# Side-chain substitutions in an antibody Fv against a cysteine-rich CPXCG protein

The site on this cysteine-rich CPXCG protein from Gammaproteobacteria poses a mixed chemical problem. A binder must cover cysteine-bearing loops and hydrophobic side chains while accommodating nearby carboxylates, which are costly to bury without polar partners.

Target sequence: MNEERLDTRPIHCPYCNMPFELLVDASQGSHETWEDCPYCCAPIQLRIIVSPYDGELEDVLVGRDDEVL

Starting Fv: VH: EVQLVQSGAEVKKPGASVKVSCKASGYTFELHSIHWVRQAPGQGLEWIGGIFPLNDLSYYRRKFQGRVTMTADTSTSTVYMELSSLRSEDTAVYYCARPRVGVYYSSGAFDYWGQGTLVTVSS VL: DVQVTQSPSSLSASVGDRVTITCRSSQSIPDRFGRYKLSWYLHKPGKAPQLLIYDASTRASGVPDRFSGSGSGTDFTLTISSLQPEDFATYYCLQAEGSSFTFGQGTKVEIK

This is the structural model for those sequences.
């Protein structure tokens, strides 16, 4: 997988508040997933929102594991 | 030159508490978690928990929940692990370790380790 | 909870032998890009553990290329292609999942 060719989105970790660039695969359409924070290791819930019209990344919602996105 | 230097060996009686320190240098202390791993005699490595110093975010293996407390002092770049209600099976070498930081994610692998601290629990 | 089992618990080998150690996780947990957060460590008495492999197959800096990691799903392998005298040690795998970490029980590699 060529990570440098994926979309990136700046986010803040909901646990430690550190900013980092999240790799996103918009080709899957809208979906829910998770990523471990590169700083604190905590599991970040993600909701990836992709436009059904042009397939472009619209938004990324982030939360702790006990939050509803 | 990342270094993690731990406090010296401890001898404790059952029921007591022990507090082991891990002093970090060579990197921005508050931006990396520090984890604790132990090895009892004749046993394998066992993960205890970790702490992210910037906001004292800590997470412990369930087995240790309620007996372990990790704290960080950013002014001295030092993490502490305190284990209470000690039993003989807590006799072990205790290591602090730092996970490697990736550009986009955590690999969950420990690339730097302290030298270890022997804690002996005996009557 | 994730359980991680190594095999064998110990083995005897000679310098130059090919050594294979396996690690089995109770759950297959690839990340969203199909990567596995499984690492391998070498541990000698009186010394701190040393990272050999991370992300299942990536060699850590300074680790000789006789060490290789492979596997996917629940089954992972550390291979030493030609055992050297300094490789007699106990080896551990580590499964990471978020802020939770589980070591295998270890594999002791002894001189024959």
């Amino acid at each position: 997988m060529n990570e440098e060719r994926l979309d990136t989105r700046p986010i803040h970790c909901p646990y430690c508040n550190m900013p980092f660039e999240l790799l996103v695969d918009a080709s899957q359409g809208s979906h829910e997933t998770w990523e471990d924070c590169p700083y604190c290791c905590a599991p970040i819930q993600l909701r990836i929102i992709v436009s059904p019209y042009d397939g472009e990344l619209e938004d990324v919602l982030v939360g702790r594991d006990d939050e509803v996105l | 030159e990342v270094q993690l230097v731990q406090s010296g060996a401890e001898v404790k009686k059952p029921g007591a508490s022990v507090k082991v320190s891990c002093k970090a240098s060579g990197y921005t202390f508050e931006l990396h978690s520090i984890h604790w791993v132990r090895q009892a005699p004749g046993q394998g490595l066992e993960w205890i928990g970790g702490i992210f110093p910037l906001n004292d975010l800590s997470y412990y293996r369930r087995k240790f929940q309620g007996r372990v407390t990790m704290t960080a002092d950013t002014s001295t770049s030092t993490v502490y692990m305190e284990l209470s209600s000690l039993r003989s099976e807590d006799t072990a070498v205790y290591y602090c370790a730092r996970p490697r930081v990736g550009v986009y994610y955590s690999s969950g692998a420990f690339d730097y380790w302290g030298q270890g601290t022997l804690v002996t629990v005996s009557s | 909870d994730v359980q991680v089992t190594q095999s064998p618990s110990s083995l005897s080998a000679s310098v130059g032998d090919r050594v294979t150690i396996t690690c089995r996780s109770s759950q297959s947990i690839p990340d969203r890009f199909g990567r596995y957060k499984l690492s391998w460590y070498l541990h000698k008495p009186g010394k701190a553990p040393q990272l050999l492999i991370y992300d299942a197959s990536t060699r850590a800096s300074g680790v000789p290329d006789r060490f290789s990691g492979s596997g996917s799903g629940t089954d992972f392998t550390l291979t030493i292609s030609s055992l050297q005298p300094e490789d007699f040690a106990t080896y551990y795998c580590l499964q990471a999942e978020g802020s939770s970490f589980t070591f295998g029980q270890g594999t002791k590699v002894e001189i024959k």

Binder residues are marked HC (heavy chain) or LC (light chain), and unmarked residues belong to the target. Numbering is sequential along each chain. All structures and binding effects are computed, and none has been tested experimentally.

## 1. HC P99E

Binding under HC P99E is predicted to be severely impaired. The CDR-H3 proline only grazes C41, and the glutamate variant cannot be placed reliably. An added negative charge may be poorly tolerated against this acidic target.

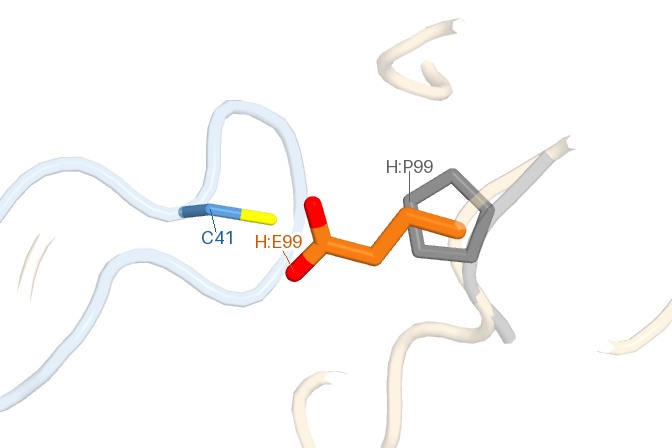
HC P99E overlaid on the parent's pose near C41, with the old side chain gray, the new one orange and target residues blue. Throughout, dashed lines are the polar contacts of just the one model drawn; the text follows the consensus of the predictions, so the two can differ.

## 2. HC Y105H

Adding HC Y105H should leave binding essentially unchanged. The CDR-H3 tyrosine brushes E3, E35, D36 and P38, whereas histidine skims only E35 and P38. LC K37 gains packing on D36. The smaller ring appears adequate, but the parent is retained.

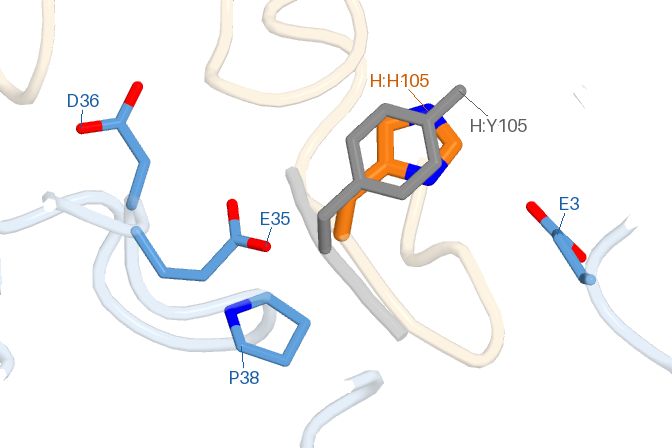
HC Y105H beside E3, E35, D36 and P38.

## 3. LC K37S

Variant LC K37S is predicted to be affinity-lowering. The CDR-L1 lysine forms a salt bridge with D36 that a short, neutral serine cannot supply. This loss is a plausible cause, although the variant's pose is uncertain.

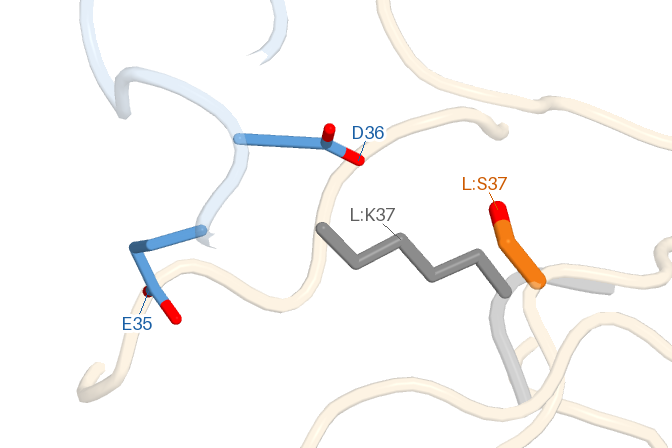
LC K37S with E35 and D36.

## 4. HC F52W

Modelled binding under HC F52W is greatly impaired. The CDR-H2 phenylalanine nestles among C16, M18, Y39 and C40, while tryptophan yields no dependable arrangement. Its fused rings may be too large for that space.

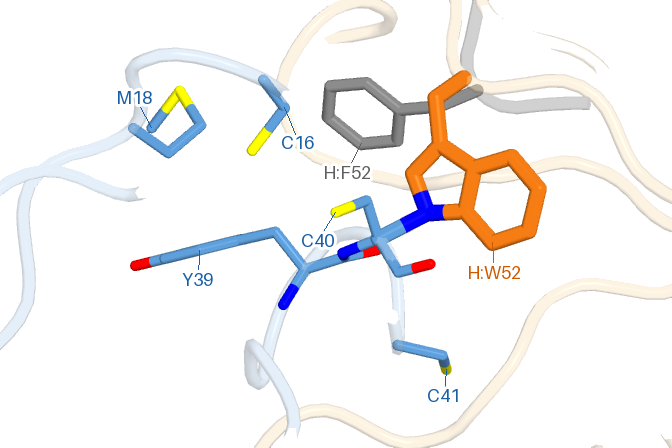
HC F52W among C16, M18, Y39, C40 and C41.

## 5. HC Y105L

Introducing HC Y105L should make binding much weaker. The tyrosine's faint contacts with E3, E35, D36 and P38 do not explain so large a loss, and the leucine variant has no trustworthy pose. Since histidine is tolerated, a flat ring with a polar group may matter beside these carboxylates.

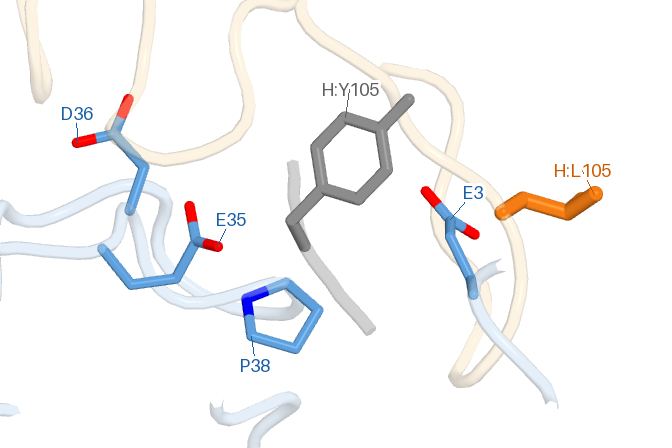
HC Y105L overlaid on the parent's pose, with E3, E35, D36 and P38.

## 6. HC R100L/HC Y105H/LC S99T

Variant HC R100L/HC Y105H/LC S99T is computed to be affinity-enhancing and becomes the parent. In CDR-L3, serine lightly touches C41, A42 and P43, whereas threonine packs against C41 and A42, plausibly through its extra methyl group. HC position 100 makes no persistent contact before or after, and HC H105 only grazes E3 and P38. The histidine is neutral on its own in trial 2, but the gain cannot be assigned to any single substitution.

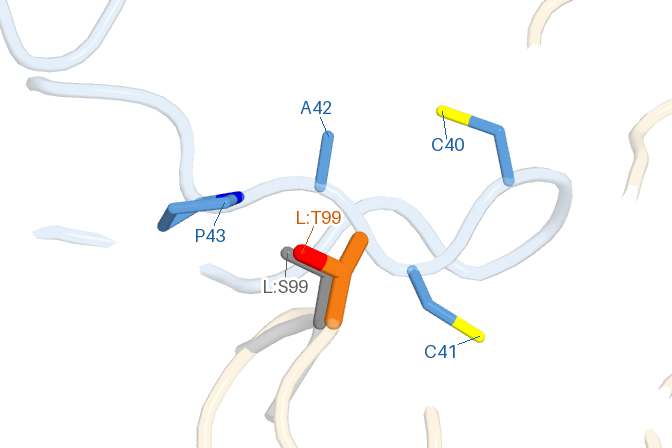
LC S99T with C40, C41, A42 and P43.

## 7. HC P99H

Binding under HC P99H is predicted to improve, and the substitution is carried forward. Proline has no lasting contact in this parent, but histidine rests against C41. Elsewhere in CDR-H3, HC V101 gains packing on Y39 and HC H105 on E35, while HC S106 forms a backbone-to-backbone hydrogen bond with D36. The loop appears to settle closer to the target. Given glutamate's result in the starting design, the benefit probably depends on histidine's largely neutral ring and not merely on removing proline.

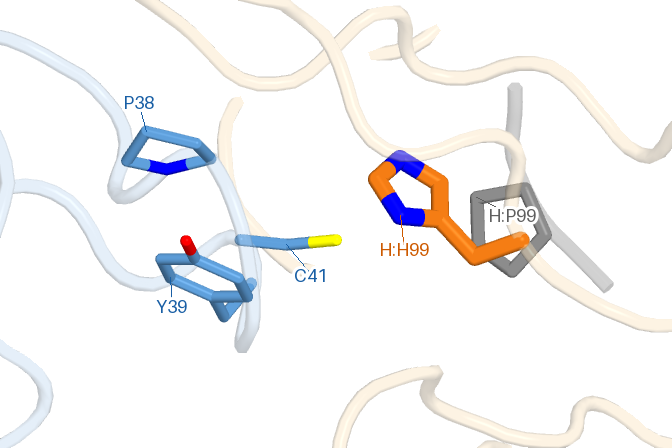
HC P99H near P38, Y39 and C41.

## 8. LC E97R

Adding LC E97R should make little difference to binding. The CDR-L3 glutamate has no consistent partner, and arginine only just reaches D36. Charge reversal might suit an acidic target, but this position seems too peripheral to benefit. The parent stands.

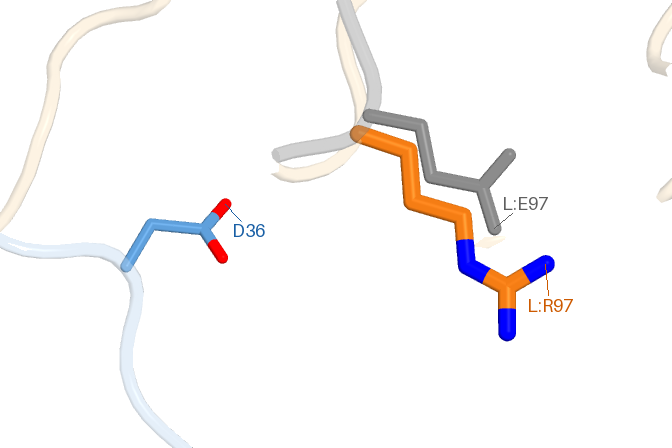
LC E97R with D36.

## 9. HC L31M/HC S33V/LC G98H

Variant HC L31M/HC S33V/LC G98H is modelled as affinity-preserving and is not adopted. In CDR-H1, methionine covers M18 as leucine does, and valine packs on C40 where serine skims Y39 and C41. LC G98 hydrogen-bonds to D36 through its backbone; histidine also bonds to D36 and lies against W34, D36 and P43.

HC N55 gains contact with C16, but HC F52 loses M18, HC L57 loses Y15 and HC H105 loses E35. These gains and losses may cancel.

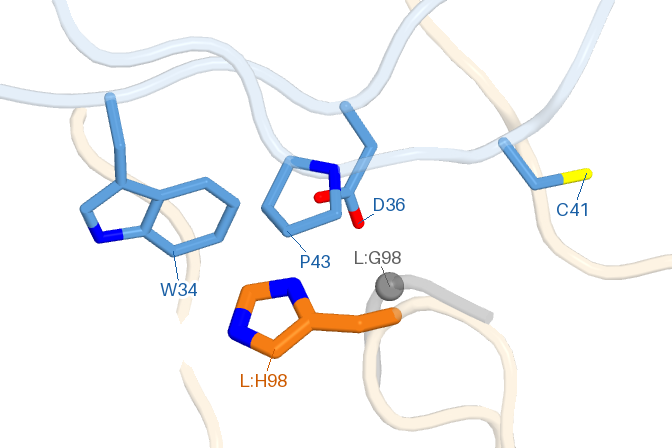
LC G98H with W34, D36, C41 and P43.

## 10. HC F52M

Predicted binding under HC F52M is preserved. Methionine keeps Y39 and C40 but gives up C16 and M18. Meanwhile, HC Y104 meets E3, LC F101 meets C41, and LC D31 approaches the like-charged E35. A flexible hydrophobic chain apparently fits where bulky tryptophan does not. The parent keeps phenylalanine.

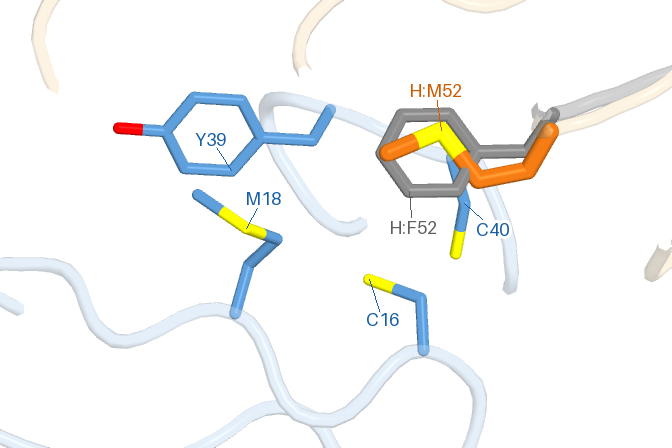
HC F52M among C16, M18, Y39 and C40.

## 11. LC T99I

With LC T99I, binding should be about the same. Both β-branched residues sit against C41 and A42, suggesting that the hydroxyl is dispensable and that further hydrophobic bulk adds little. Threonine stays.

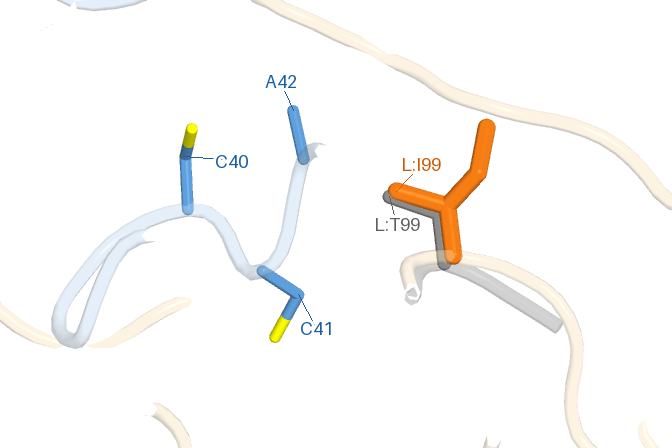
LC T99I beside C40, C41 and A42.

## 12. HC N55L

Variant HC N55L is expected to lower affinity. The CDR-H2 asparagine hydrogen-bonds to the backbone of Y15, whereas leucine offers only packing on C16. HC L57 shifts from C40 to C16, and HC H105 loses E35. Nonpolar contact seems a poor exchange for satisfying a backbone polar group.

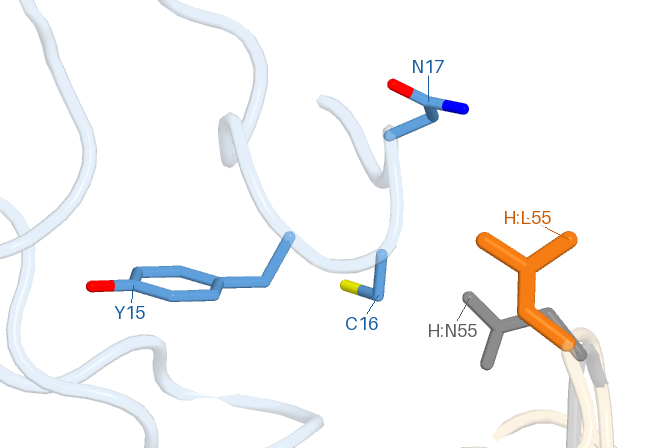
HC N55L with Y15, C16 and N17.

## 13. LC G98K

Binding under LC G98K is computed to be impaired. Lysine lies against W34 and P43, but glycine's backbone hydrogen bond to D36 disappears with no salt bridge to replace it. HC L57 also loses Y15. The histidine-containing variant of trial 9 keeps a bond to D36 and holds level, so that bond may matter more than added packing.

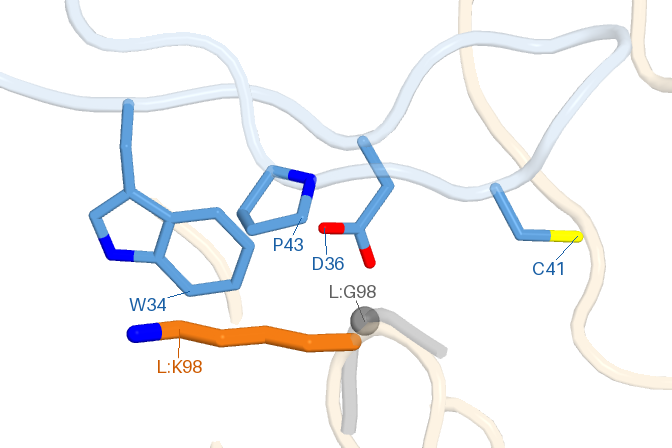
LC G98K with W34, D36, C41 and P43.

## 14. LC D31E

Adding LC D31E should make binding tighter, and this variant becomes the parent. Aspartate makes no sustained contact, and glutamate merely brushes W34. However, LC P30 and LC R32 now both pack on W34, the arginine leaving T33, and HC N55 gains C16. The extra methylene preserves the charge and may act indirectly, letting CDR-L1 settle around the target's indole ring.

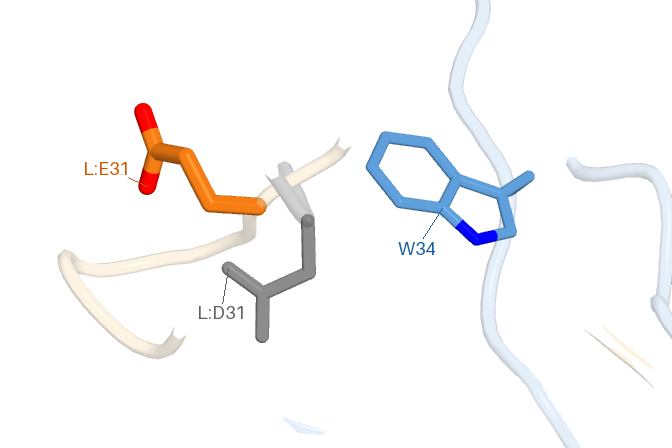
LC D31E beside W34.

## 15. HC S58T/HC S107P/LC E97R

Variant HC S58T/HC S107P/LC E97R is predicted to be affinity-preserving and is not kept. Neither HC position engages the target steadily before or after, and arginine lacks the marginal D36 contact that LC E97 has in this parent. HC F52 loses M18, HC L57 loses Y15 and HC H105 loses E35. The contacts do not explain why these losses carry no evident cost.

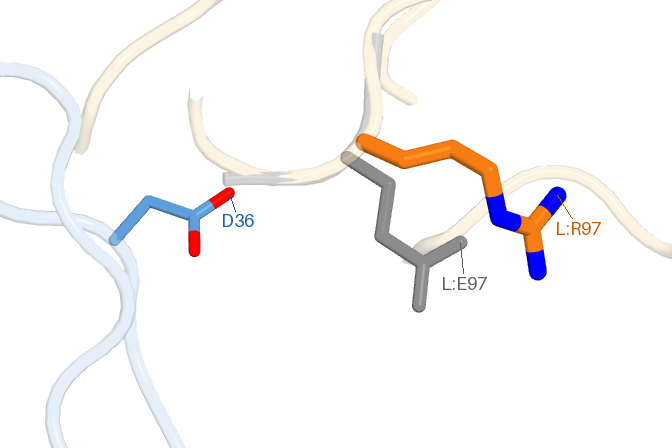
LC E97R near D36.

## The resulting design and what the target favors

The best design comes from trial 14 and carries HC P99H/R100L/Y105H and LC D31E/S99T. It is predicted to bind far better than the starting Fv, with moderate confidence in the modelled interface.

Final Fv: VH: EVQLVQSGAEVKKPGASVKVSCKASGYTFELHSIHWVRQAPGQGLEWIGGIFPLNDLSYYRRKFQGRVTMTADTSTSTVYMELSSLRSEDTAVYYCARHLVGVYHSSGAFDYWGQGTLVTVSS VL: DVQVTQSPSSLSASVGDRVTITCRSSQSIPERFGRYKLSWYLHKPGKAPQLLIYDASTRASGVPDRFSGSGSGTDFTLTISSLQPEDFATYYCLQAEGTSFTFGQGTKVEIK

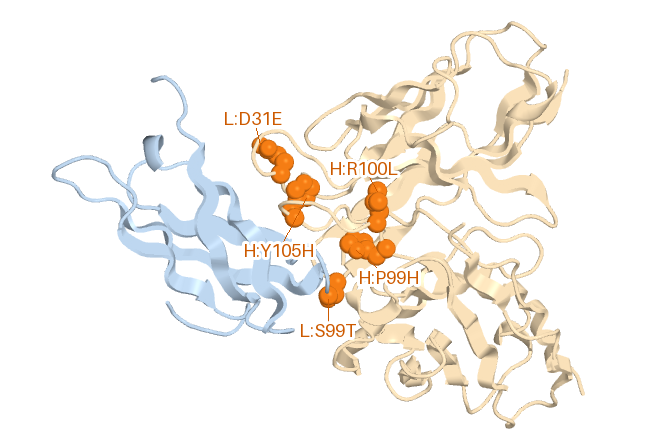
The final complex, with the target pale blue, the binder pale orange and side chains that differ from the start as orange spheres.

Over the cysteine-bearing loops, the predictions favor closely fitted, uncharged side chains. These include phenylalanine or methionine at HC 52 against Y39 and C40, histidine at HC 99 against C41, and threonine or isoleucine at LC 99 against C41 and A42. HC N55 and HC Y59 add hydrogen bonds to the backbones of Y15 and C40, respectively.

Around E35 and D36, the models favor polar partners. LC R32 and LC R35 form salt bridges with E35, LC K37 lies against D36, LC G98 and HC S106 provide backbone hydrogen bonds, and HC 105 suits a polar ring. Glutamate at LC 31 is preferred to aspartate, apparently for CDR-L1 packing on W34.

The predictions disfavor glutamate at HC 99, tryptophan at HC 52, leucine at HC 55 or HC 105, and substitutions that remove a polar partner of D36, as LC K37S and LC G98K do.